Engineer: The target is a bacterial Nudix hydrolase domain-containing protein, and the binder is a 72-residue minibinder.

Target: MHNQAICEAHPASQGEREVVAAILTHLGRVGLFRRSARVTGDVGYWHCITGFLPVAADPLKHAILEIWEETNIAESRLELSKRTILDLKSEDGKLWRVHAFHFQSQVDAVHLNWENDACCWVQVEQIGALATVSWFEKVLEALLVI

Starting binder: QQQRNEFSNNEITYFFAKFVRRVVRLYAKKKGIKKSELTPEDVAEITAILAAQAREEDVEIAVELLKEYLSQ

Co-folded model of the target and the binder:
């Protein structure tokens, strides 16, 4: 990173919205989280840990923060296995840059906040039988060798 | 389930609503107050935080969602 005093923005901040998406695994099982009735879309659909990435925030640190807020799994229990970037299209014509992370978790015990009302840990082959948010399978494929 | 893409308008609202609620929560926690105790001056400060952390073209969306959240 070569930031001078005036060059602080990442290239993605010039036109793309950025989010983080973190898929957790424990003992080879994938952690899925069900959106609670308190969220504003796709209530009851399964997904991973996600969040909006503020301008200039570090994607990895932000993903770890979202994991802690949504599950209470601390950074010390996580090991990053893979990261990648996907650009996904939204209905308003803008691209969303997804900073995708796969973490292996030492624990499967979670304390959910208001955003999700259920968590389950499943074999990857069983995910197709669950109703997941529209982008989830692309993130899953990009992070895990199936 | 024939929706083929990726980020619907519902998903756009989902991510921005999470962002707004998080900023409000962190702000209120830092001041030691509840959401119901935010003053107009607090709301102006929260709005400035949202404007600094979102892209310029998305600030209006965030502000609209802030107003909705505070009215609950």

What is the site like?

Analyst: The target offers a hydrophobic surface around V19, F52, W96 and W135, an acidic patch including E66, E70 and E115, and basic R17 and R35. Every structure and binding outcome here is computed, not measured. Each design edits the template, meaning the best binder so far.

Engineer: Take F7Y/E11D. Binder F7 rests against target L88, S90, W96, V98 and W135, while E11 pairs with target R35 and touches W135. How does it fare?

Analyst: It is predicted to fare better and becomes the template. Y7 keeps the same neighbours, while the shorter D11 misses R35 and W135 in this model. The contacts don't explain the gain.

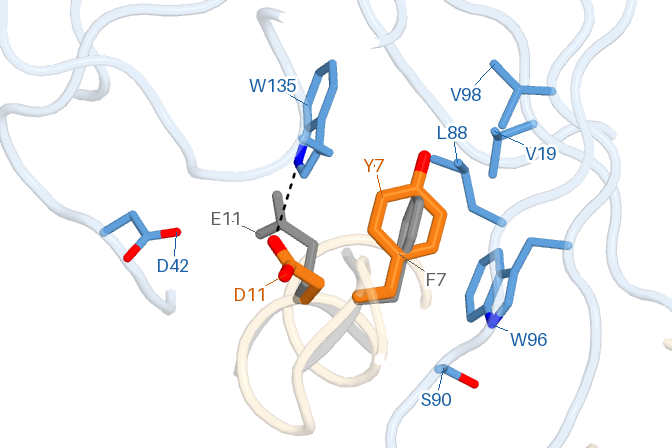
F7Y/E11D near target D42, W96 and W135, with old side chains gray, new ones orange and target residues blue. Dashes in these pictures mark polar contacts in a single prediction; the discussion ignores those that don't recur across predictions.

Engineer: In F16M/R21G/D58S, binder F16 touches target R17 and F52, R21 touches R38 and W114, and D58 pairs with R17. What is the consequence?

Analyst: Greatly reduced predicted binding, so the template stays. M16 keeps only F52, while G21 and S58 make no lasting contact. Releasing R17 may hurt, and glycine may loosen the helix.

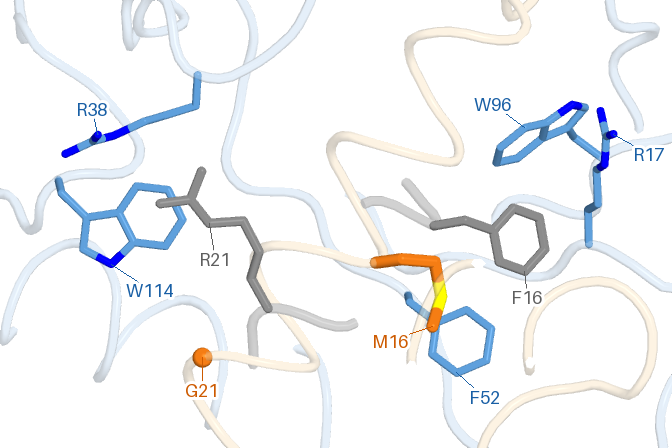
F16M/R21G with target R17, R38, F52 and W114.

Engineer: How is binding affected by I12V/I61E? Binder I12 lies against target D92 and W96, and I61 grazes R17.

Analyst: Very negatively, by prediction. V12 keeps W96 and trades D92 for R17, while E61 forms no stable pair with that arginine. These modest changes don't explain so large a drop.

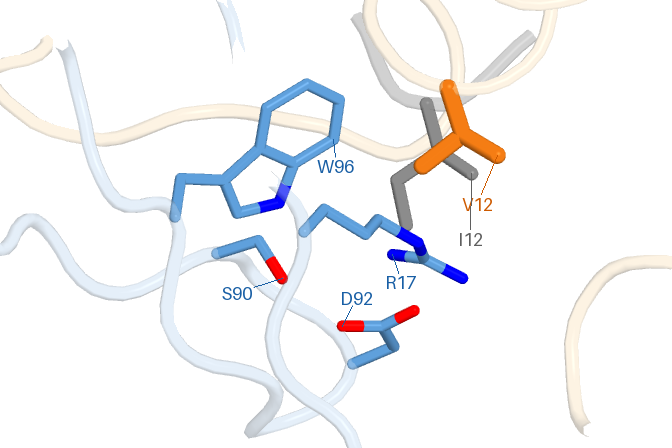
I12V with target R17, S90, D92 and W96.

Engineer: How does I12W/K18Y/R55M compare? Besides I12's packing, binder K18 forms salt bridges with target E66, E70 and E115, and R55 bonds to E16's backbone and pairs with E18.

Analyst: It is predicted to fare far worse, with no reliable pose to inspect. Tyrosine cannot balance the acidic patch, and tryptophan may crowd position 12, but both explanations are inferences.

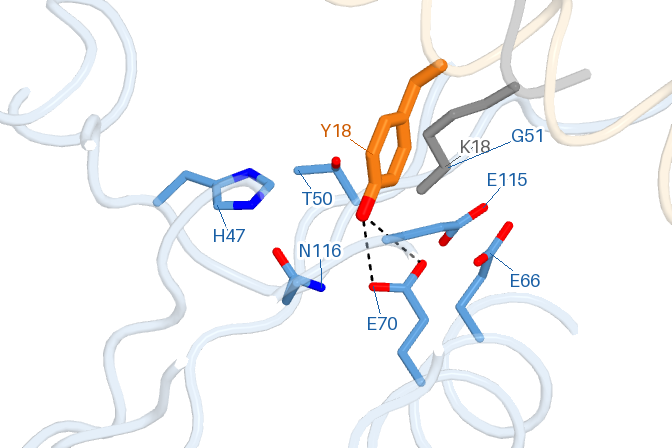
K18Y with target T50, E66, E70 and E115.

Engineer: What follows from T13V/F15V/E57D? Binder T13 touches target T40, F15 covers V19, T50, G51 and W96, and E57 bonds to G15's backbone.

Analyst: Reduced binding in the model. V13 keeps T40, and D57 pairs with target K94 instead. V15 touches V19, F52 and W96 but leaves T50 and G51, so it may fill the space less well than a ring.

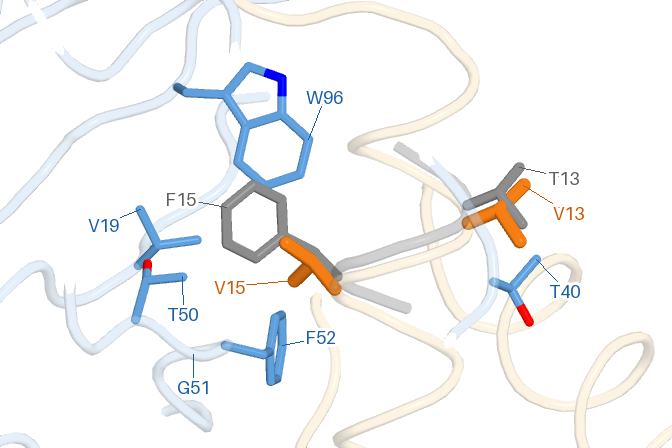
F15V/T13V with target V19, T40, T50, G51 and W96.

Engineer: And Y14F/R25K/Q53I? Binder Y14 leans on target R35 and V39, R25 pairs with E69, and Q53 touches P54 and bonds to V55 through the backbone.

Analyst: Binding is predicted to suffer badly, and the binder has no dependable placement. Y14's hydroxyl may suit its polar surroundings, but I can't separate that from the other edits.

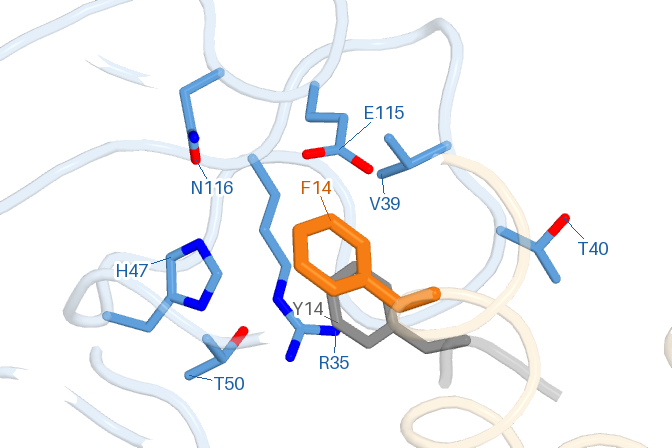
Y14F with target R35, V39, H47 and E115.

Engineer: How does N5G/Y7L/F15L fare? Binder N5 lies along target K89, S90 and E91, while Y7 and F15 flank W96.

Analyst: Worse, according to the prediction. G5 only brushes the target, and L15 retains F15's partners. L7 keeps the backbone bonds to target K89 and E91 but loses L88 and V98, suggesting that an aromatic ring spans this surface better.

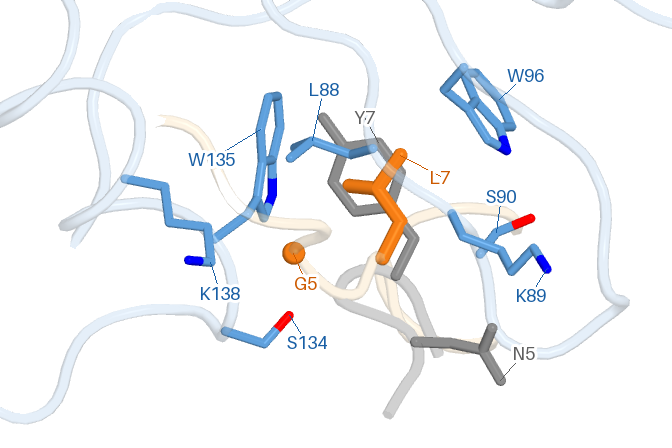
Y7L/N5G with target L88, K89, W96 and W135.

Engineer: What results from N5G/E6Q/A54M? Binder N5 lies along that same stretch, E6 touches target L88 and K138 and bonds to K89 and S134, and A54 skims F52 and V55.

Analyst: Enhanced predicted binding, making this the new template. G5 forms a backbone hydrogen bond with target S134, Q6 keeps only its S134 bond, and M54 settles against F52. Binder R4 also gains bonds to target T132 and V133. Glycine may let the loop reposition while methionine adds hydrophobic contact, but no edit earns the credit alone.

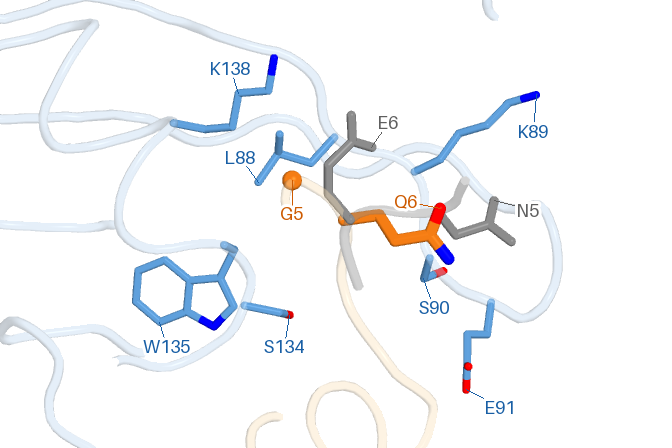
E6Q/N5G with target K89, S134 and K138.

Engineer: How does K18E/R21Y/R55V affect binding? Binder K18 sits in the acidic patch, R21 rests on target W114, and R55 now contacts G15 and E16.

Analyst: Very negatively in the prediction, and the pose moves. E18 pairs with target R35, Y21 touches T40 and W114, and the new valine hardly reaches the target. The acidic patch probably repels the reversed charge.

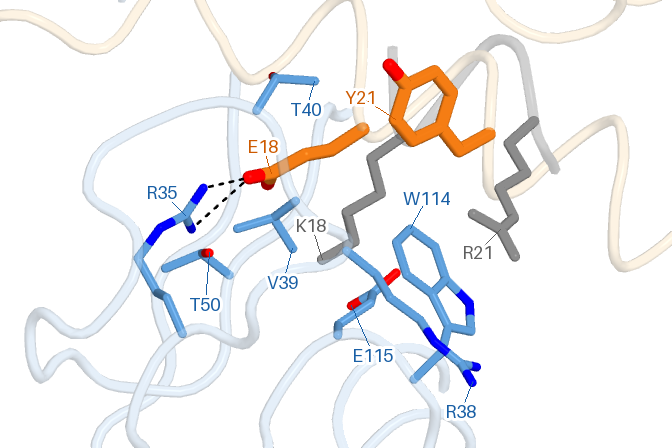
K18E/R21Y with target R35, T40, W114 and E115.

Engineer: How does F16R/K18L compare? Binder F16 lies on target R17, F52 and W96, and K18 bonds to T50's backbone as well as the glutamates.

Analyst: It is expected to fare much worse. R16 finds no stable partner, and L18 merely touches E115. Charge replaces a ring on a largely hydrophobic surface and disappears from an acidic one, so both edits plausibly hurt.

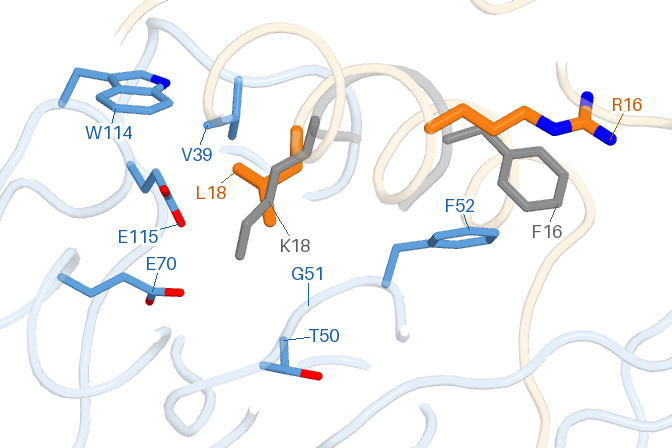
K18L/F16R with target T50, F52, E70 and E115.

Engineer: What comes of F19I/R21M/R55Q? Binder F19 covers target F52 and P54, R21 touches W114, and R55 bonds to G15's backbone.

Analyst: Sharply reduced predicted binding. I19 loses P54, M21 keeps W114, and Q55 only grazes E16. Both arginines sat near positive target residues, yet removing them brings no net benefit, perhaps because lost packing and hydrogen bonding count for more.

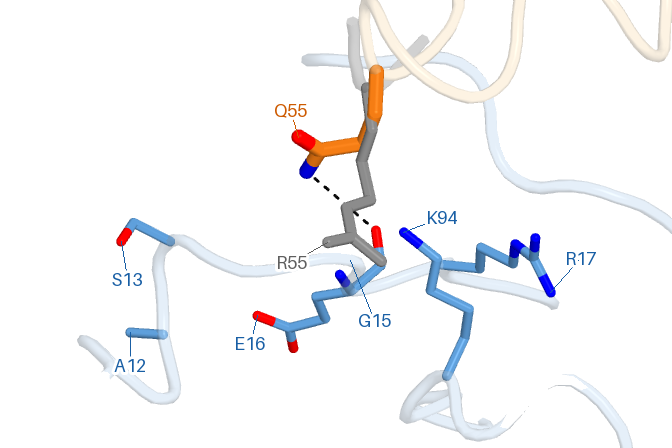
R55Q with target G15, E16, R17 and K94.

Engineer: How is binding affected by I12F/Y14R/R25D? Binder I12 touches target S90, D92 and W96, Y14 touches R35 and V39, and R25 has no steady partner in this template.

Analyst: The predicted effect is strongly negative. F12 loses D92, and D25 remains unpaired. R14 gains a salt bridge to target D42 but brings positive charge beside R35, which may offset it. Binder R4 also loses its bonds to T132 and V133.

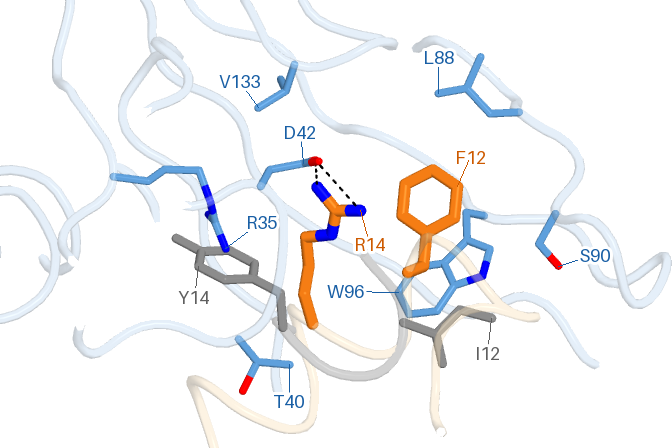
Y14R/I12F with target R35, D42, S90 and W96.

Engineer: How does R4P/Y14Q/R22T fare? Binder R4 bonds to target T132 and V133 and pairs with E137, Y14 lies on R35 and V39, and R22 pairs with E66 and E69.

Analyst: Far worse, as modelled. Q14 hydrogen-bonds to R35 and D42, but P4 only brushes K138 and T22 loses contact. The new bonds apparently cannot replace the ring and the arginines' salt bridges.

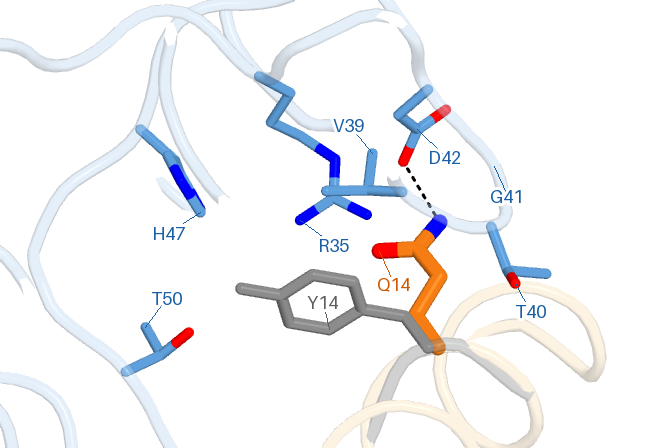
Y14Q with target R35, V39, T40 and D42.

Engineer: What is the consequence of R4M/F16Q? Binder R4 holds target T132, V133, S134 and E137, and F16 lies on R17, F52 and W96.

Analyst: Much weaker predicted binding. Neither new side chain holds a contact, and the bond from binder G5 to target S134 disappears. Methionine lacks arginine's charge and hydrogen-bond donors, while glutamine is probably a poor substitute for aromatic packing.

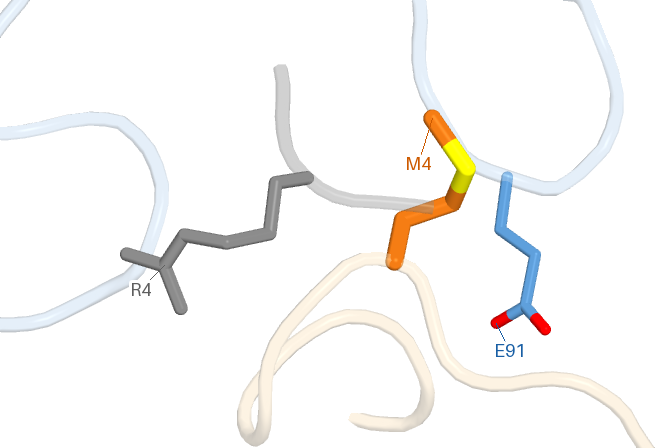
R4M with target E91, showing the old binder laid onto the new pose.

Engineer: How does F15M/R55Y affect binding? Binder F15 spans target V19, T50, G51, F52 and W96, and R55 contacts G15 and E16.

Analyst: Negatively, the model predicts. M15 keeps only V19 and G51. Y55 lies against G15 and R17 without the backbone hydrogen bond. A flexible chain at position 15 may cover this broad surface less well.

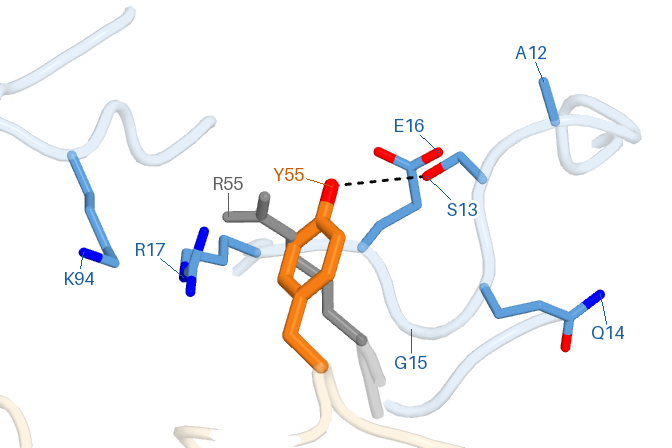
R55Y with target G15, E16 and R17.

Engineer: How does R4V/Y14L/D58Y compare? Binder R4 grips the target from T132 to E137, Y14 rests on R35 and V39, and D58 pairs with R17.

Analyst: It is predicted to fare far worse, with no trustworthy pose. The edits remove salt-bridging groups at opposite ends of the interface, which could matter, but there are no new contacts to check.

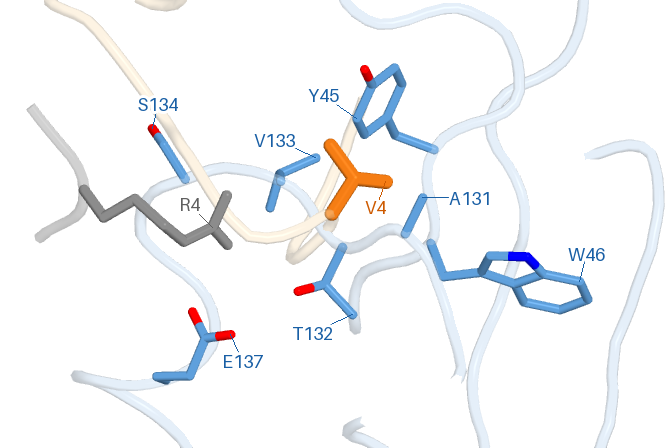
R4V near target T132, V133 and E137, with the variant laid onto the earlier design's pose.

Engineer: What follows from Y14D/F15L/F19M? Binder Y14 touches target R35 and V39, F15 spans V19 across to W96, and F19 covers F52 and P54.

Analyst: Reduced predicted binding. D14 pairs with R35 and bonds to T40 and G41, but binder D11 loses the R35 salt bridge it makes in this template. L15 gives up V19 and F52, and M19 gives up P54. The polar gains seem not to repay the lost packing.

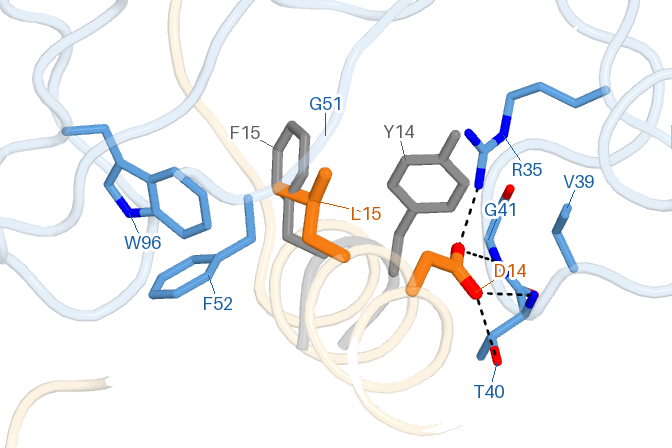
Y14D/F15L with target R35, T40, G41, F52 and W96.

Engineer: Which design is best overall?

Analyst: The one carrying N5G/E6Q/F7Y/E11D/A54M. It is predicted to bind far better than the start, with a confidently modelled interface.

Final binder: QQQRGQYSNNDITYFFAKFVRRVVRLYAKKKGIKKSELTPEDVAEITAILAAQMREEDVEIAVELLKEYLSQ

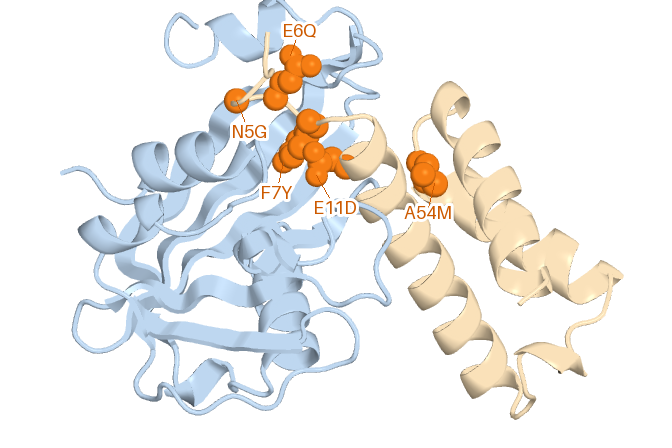
The final complex, with the target pale blue, the binder pale orange and side chains that differ from the start as orange spheres.

Engineer: What does this target want from a binder?

Analyst: Edits always come in groups, so individual preferences are inferences. The predictions favor aromatic rings at binder positions 7, 15, 16 and 19, covering the surface around target F52 and W96, with isoleucine at 12 and methionine at 54 alongside. They favor tyrosine at 14 against target R35 and V39, and glycine at 5 in a loop bonded to target S134.

Charged binder residues hold the edges: K18 and R22 at the acidic patch, R4 at target E137, D11 at R35 and D58 at R17. Binder R21 and R55 are worth keeping despite their positive neighbours. The predictions argue against shrinking the rings, making position 16 polar, removing the positive charge at 4 or 18, or trading broad packing for extra polar bonds.